Our target was a GTP-binding protein from Pseudomonadota, or possibly just one domain of it. The site was mostly helical, mixing a greasy patch with histidines and charged side chains, and took in a loop near the N-terminus.

Here is the target: MPIEKHDLIHECPESKDTIHKLKMSDQHFAKLFEEYHNLQHEVHRIETEVETTSDEYLETQKKKRLSLKDQLSAIIKDYEASITS

And here is the starting antibody Fv: VH: QVQLQESGPGLVKPSETLSLTCTVSGYSISSDNYWGWIRQPPGKGLEWIGSIDASGSTDYNPSLKTRVTISVDTSKNQFSLKLSSVTAADTAVYYCARIIVPDIFDIDGEFSLDIIWGQGTMVTVSS VL: QSALTQPPSASGSPGQSVTISCTGTSSDVGRYFSVSWYQQHPGKAPKLMIYENSKRTSGVPDRFSGSKSGNTASLTVSGLQAEDEADYYCSSADSNNNPVFGGGTKLTVL

The structures and binding effects you will meet were all computed, never measured. H: and L: mark the antibody's heavy and light chains, and residues without a prefix belong to the target. Numbering runs sequentially along each chain.

## Design 1: An aspartate in CDR-H1

We began with H:D32P. The aspartate formed a salt bridge with K62, but also sat near the like charge of E47.

Predicted binding went down, and the model could not place the variant reliably. Proline gives up the salt bridge and constrains the backbone, and either could have hurt.

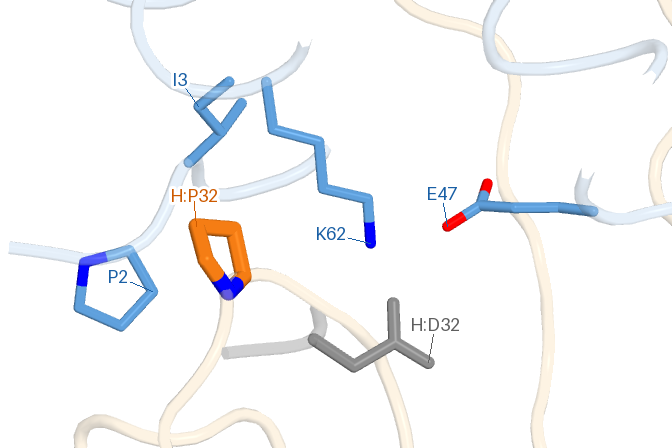
H:D32P overlaid on the earlier pose near E47 and K62, with the old side chain gray, the new one orange and target residues blue. Only one of the repeated predictions is pictured each time, with dashes for its possible hydrogen bonds; some don't hold up in repeat predictions, and the text doesn't count them.

## Design 2: Across three loops

Next came H:S57N/H:F111Y/L:S58E. H:S57 had no steady contact, H:F111 in CDR-H3 lay against Q40, H41 and H44, and L:S58 grazed E49 and V50.

Predicted affinity was lower than the starting design's, and no convincing pose emerged. A glutamate beside E49 might be repelled, or the tyrosine hydroxyl might fit poorly, but we cannot separate the effects.

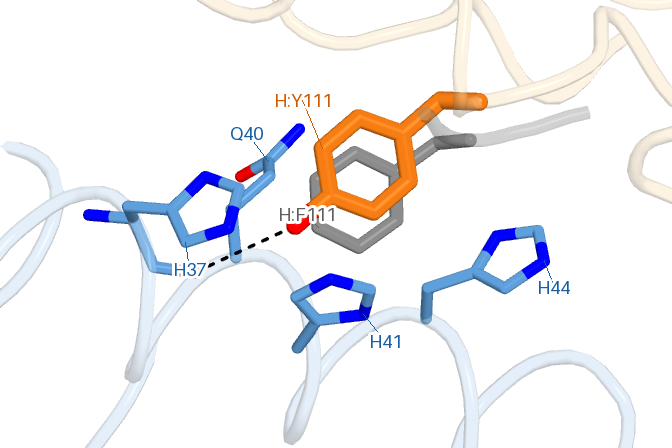
H:F111Y with H37, Q40, H41 and H44.

## Design 3: A hydroxyl and a shorter acid

Now consider H:F105Y/L:E52D. The CDR-H3 phenylalanine nestled among L8, I19, F33, Y36, K69, L72 and I76, while the CDR-L2 glutamate rested on H44.

These mutations undermined the modelled interaction and left the pose uncertain. Burying a hydroxyl in a greasy pocket is often costly, though the shorter acid may also have mattered.

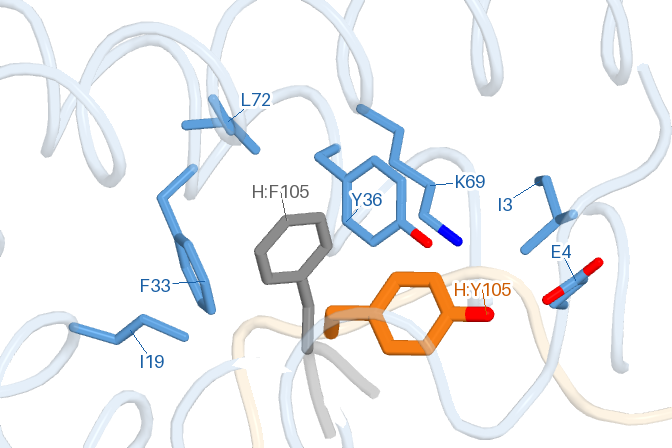
H:F105Y overlaid on the earlier pose, with I19, F33, Y36, K69 and L72.

## Design 4: Acid to amide

H:D114N changed a CDR-H3 aspartate that hydrogen-bonded to H44 and leaned on T48.

This binder was predicted to grip more firmly, and became the best design so far. Asparagine kept both contacts and added a hydrogen bond to T48. Elsewhere, H:Y34 and H:S112 gained hydrogen bonds to K5 and H44 respectively, and H:Q1 reached V50, while L:Y51 left H44. An amide can donate hydrogen bonds as well as accept them, and losing a negative charge probably helped near E47 and E49.

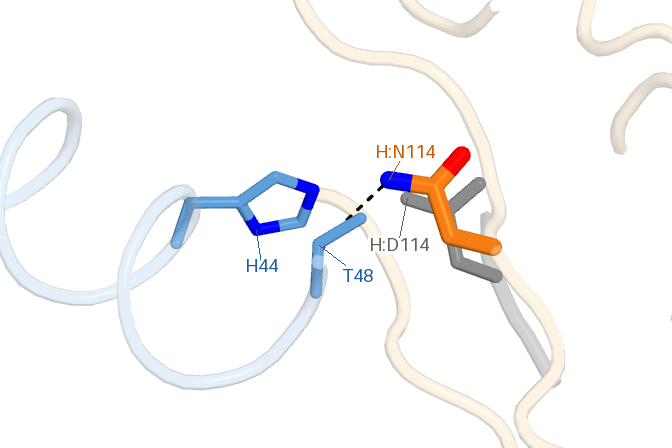
H:D114N with H44 and T48.

## Design 5: Around a helix end

On that background came H:I100L/L:T57I/L:N97Y. H:I100 in CDR-H3 sat against H44 and E47, L:T57 in CDR-L2 brushed E49, and L:N97 in CDR-L3 just reached K5.

Computed binding moved upward, and we carried all three forward. The leucine packed against E47 and T48, the new isoleucine covered T48 and E49, and the tyrosine lightly touched D7 and I9. Better nonpolar packing around T48 is a plausible reason, although no mutation was tested alone.

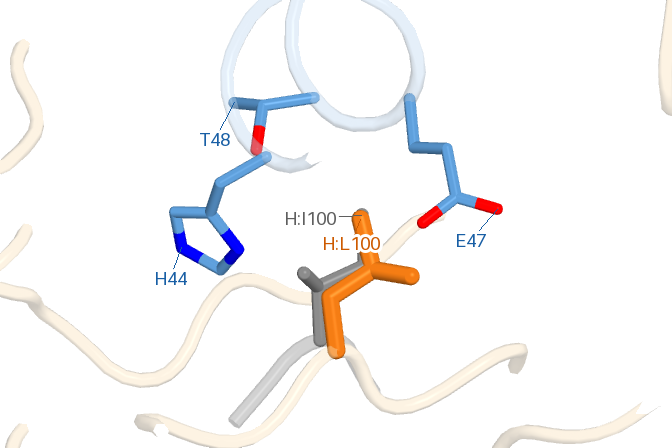
H:I100L with H44, E47 and T48.

## Design 6: Amide to hydroxyl

H:N114S replaced the asparagine that hydrogen-bonded to H44 and T48.

Against the best design so far, predicted affinity was far lower, with no dependable pose. Serine is also neutral, so removing the original charge was apparently not enough. The position probably needed the amide's reach as well.

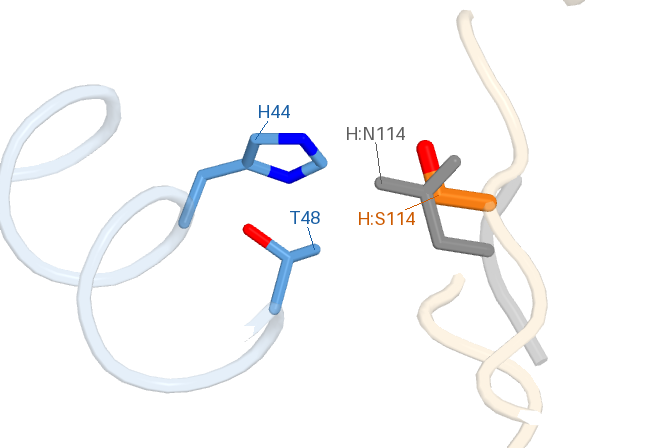
H:N114S with H44 and T48.

## Design 7: Arginine to lysine

Then came H:R98K/L:Y32N. The arginine, at the base of CDR-H3, paired with E47 but lay near the positive K62. The CDR-L1 tyrosine skimmed K16.

The modelled interaction was essentially undisturbed, so neither mutation was kept. Lysine held the salt bridge without the close approach to K62, and the asparagine found no steady partner. H:Y27 gained a hydrogen bond to E47, while H:L100 lost T48 and H:F111 lost H37. Gains and losses may have cancelled.

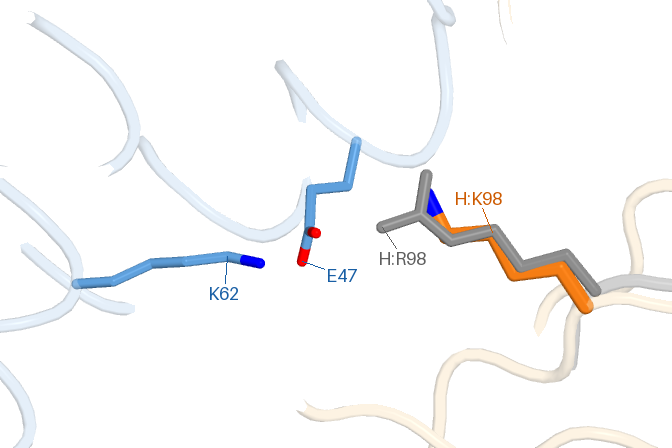
H:R98K with E47 and K62.

## Design 8: An acid and two rings

Take H:D32V/H:F105L/L:Y32H. By now H:D32 formed salt bridges with K62 and R65, H:F105 still filled its pocket, and L:Y32 had only its glancing contact with K16.

This variant was expected to hold on far less firmly, and could not be placed with confidence. Valine cannot make salt bridges, and leucine may underfill the pocket, but the blame cannot be assigned to any one mutation.

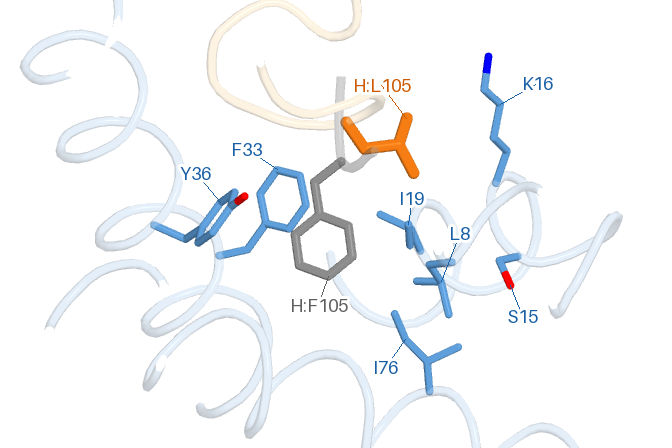
H:F105L overlaid on the earlier pose, with L8, I19, F33, Y36 and I76.

## Design 9: Isoleucine to serine

H:I107S altered a CDR-H3 residue that lay across K16, I19 and H20.

Predicted binding fell sharply, and the model settled on no trustworthy arrangement. Here a single mutation was responsible. Small, polar serine probably could not cover I19 and the carbon stem of K16.

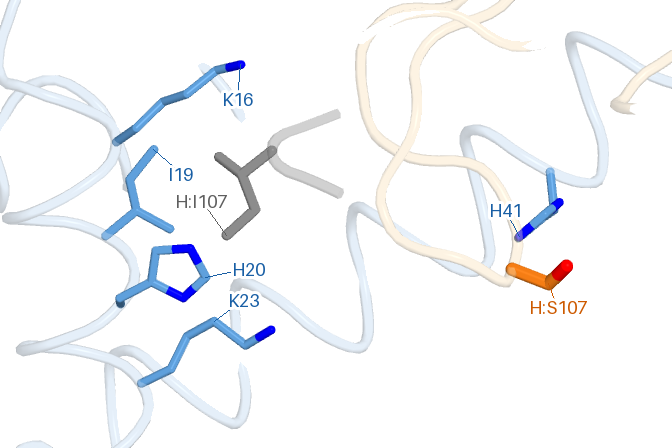
H:I107S overlaid on the earlier pose, with K16, I19, H20 and K23.

## Design 10: Facing the N-terminus

H:Y34D replaced a CDR-H1 tyrosine that now only grazed K5.

Computed affinity was similar to that of the best design so far, which stayed in place. Yet the aspartate formed a salt bridge with K5 and a hydrogen bond to H6. H:S57 and H:D59 also met K5, and H:I104 met I9. The contacts do not explain the flat result, though exposed polar pairs often gain little over contact with water.

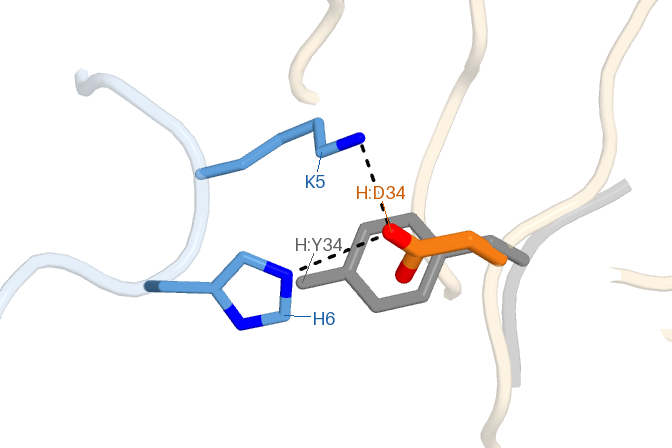
H:Y34D with K5 and H6.

## Design 11: Three heavy-chain positions

H:Y34D/H:R98K/H:I107V revisited the tyrosine near K5, the arginine paired with E47, and the isoleucine on K16, I19 and H20.

The predicted grip was about as firm as before, and the set was not retained. The aspartate hydrogen-bonded to H6, the lysine kept E47, and H:Y27 again bonded to E47. Valine preserved the isoleucine's packing, with a backbone hydrogen bond to K16. Set beside serine, this suggests that H:107 needed nonpolar character more than an exact size.

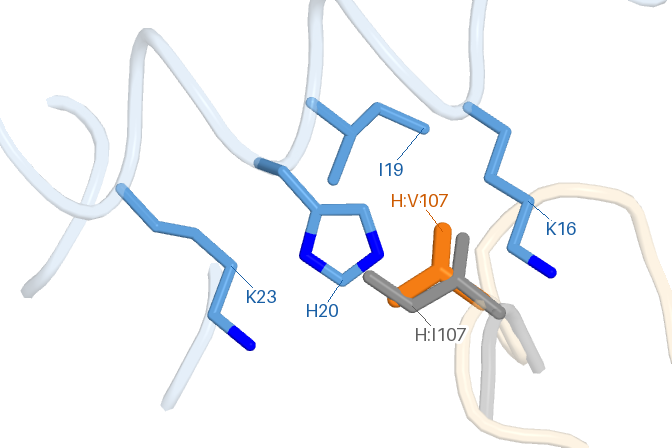
H:I107V with K16, I19, H20 and K23.

## Design 12: Beside T48

In H:L100R/L:I57L, the original leucine touched E47 and T48, and the isoleucine touched T48 and E49.

Computed binding dropped steeply, leaving the pose in doubt. Arginine might seem a natural partner for E47, but H:R98 already filled that role. A second bulky cation may have crowded the spot, and the reshaped light-chain side chain could also have contributed.

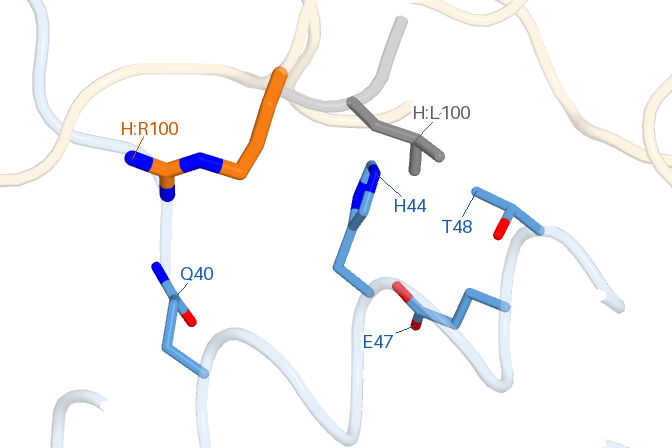
H:L100R with Q40, H44, E47 and T48.

## Design 13: Three polar contacts

Next was H:Y27D/H:N114S/L:N96H. H:Y27 in CDR-H1 hydrogen-bonded to K62, H:N114 to H44 and T48, and L:N96 in CDR-L3 lightly met K5 and H10.

Predicted affinity came out much lower, without a credible pose. H:N114S had done comparable damage alone, so we learned little about its companions.

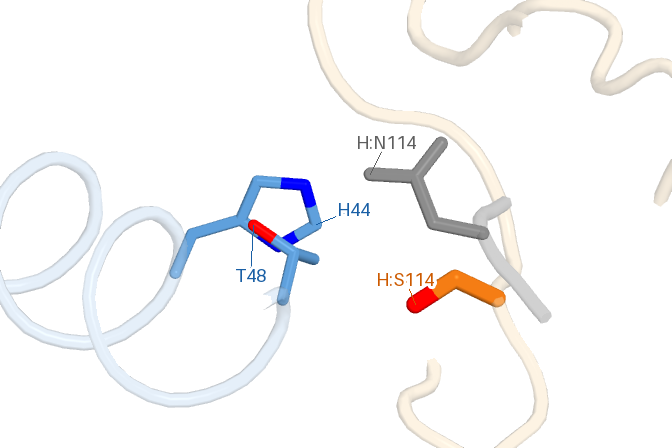
H:N114S with H44 and T48.

## Design 14: Two isoleucines in CDR-H3

H:I104S/H:I107S changed the residues flanking H:F105. H:I104 rested on D7, L8 and K69, and H:I107 on K16, I19 and H20.

The pair badly weakened the modelled interaction, and placement was unreliable. Lost hydrophobic packing is the likely cause, but H:I107S alone could account for the result.

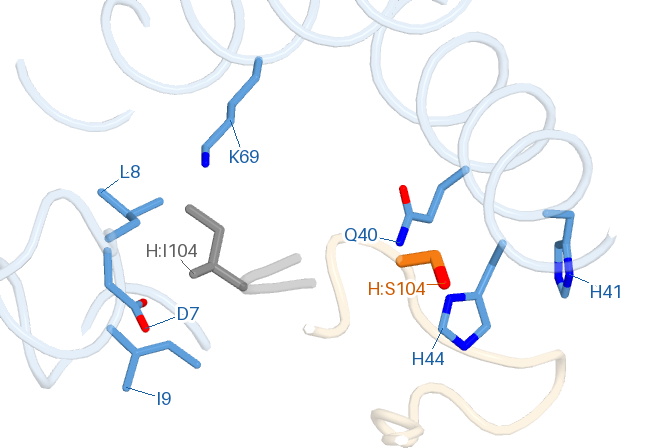
H:I104S overlaid on the earlier pose, with D7, L8, I9 and K69.

## Design 15: The base of CDR-H3

H:R98K/H:L113A changed the arginine between E47 and K62, along with a leucine that had no steady target contact.

This binder was predicted to grip more firmly than the best design so far, and replaced it. Lysine packed against E47 and kept the salt bridge, while alanine made no lasting contact. H:Y27 hydrogen-bonded to E47, H:S31 bonded to E59 and K62, and H:D32 no longer sat close to E47. Meanwhile H:L100 lost T48 and H:F111 lost H37. Since earlier designs with H:R98K had been neutral, alanine may have helped the loop settle, but it was never tested alone.

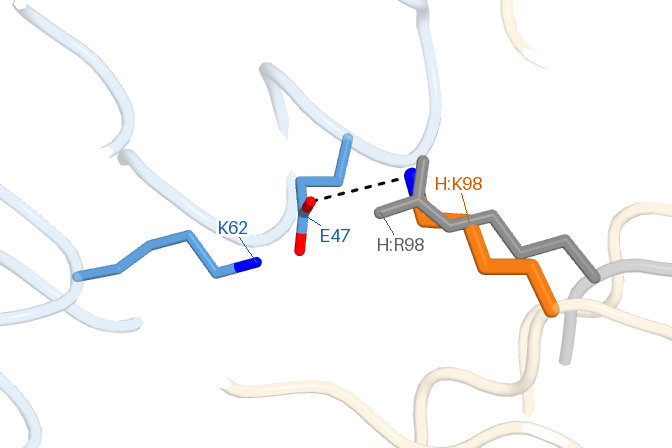
H:R98K with E47 and K62.

## What the target wants

The best design overall carried H:R98K/H:I100L/H:L113A/H:D114N/L:T57I/L:N97Y. It was predicted to bind far better than the start, with moderate confidence in the interface.

Here is its sequence: VH: QVQLQESGPGLVKPSETLSLTCTVSGYSISSDNYWGWIRQPPGKGLEWIGSIDASGSTDYNPSLKTRVTISVDTSKNQFSLKLSSVTAADTAVYYCAKILVPDIFDIDGEFSANIIWGQGTMVTVSS VL: QSALTQPPSASGSPGQSVTISCTGTSSDVGRYFSVSWYQQHPGKAPKLMIYENSKRISGVPDRFSGSKSGNTASLTVSGLQAEDEADYYCSSADSNYNPVFGGGTKLTVL

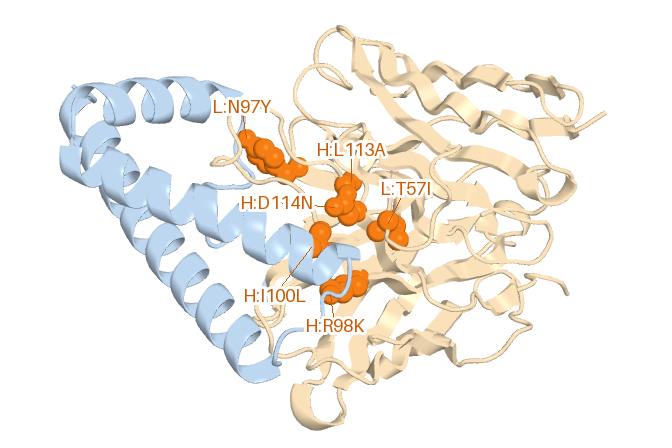
The final complex, with the target pale blue, the binder pale orange and side chains that differ from the start as orange spheres.

So what should you take away? The predictions favor a hydrophobic CDR-H3 against the patch around I19, F33, L72 and I76, with phenylalanine at H:105, isoleucine at H:104, and isoleucine or valine at H:107. Along the helix from Y36 to H44, the best design kept polar partners at H:D103, H:D106 and H:E110, and the ring of H:F111.

Around E47 and T48, they favor a neutral amide at H:114, a cation at H:98, and nonpolar packing from H:100 and L:57. Near K62 and R65, they favor keeping the acid at H:32, with H:Y27 and H:S31 supplying hydrogen bonds.

Extra polar contacts to K5 and H6 brought no predicted gain. The clearest things to avoid were serine at H:107 or H:114 and proline at H:32. On the weaker evidence of combined mutations, the predictions also argue against arginine at H:100 and against tyrosine or leucine at H:105.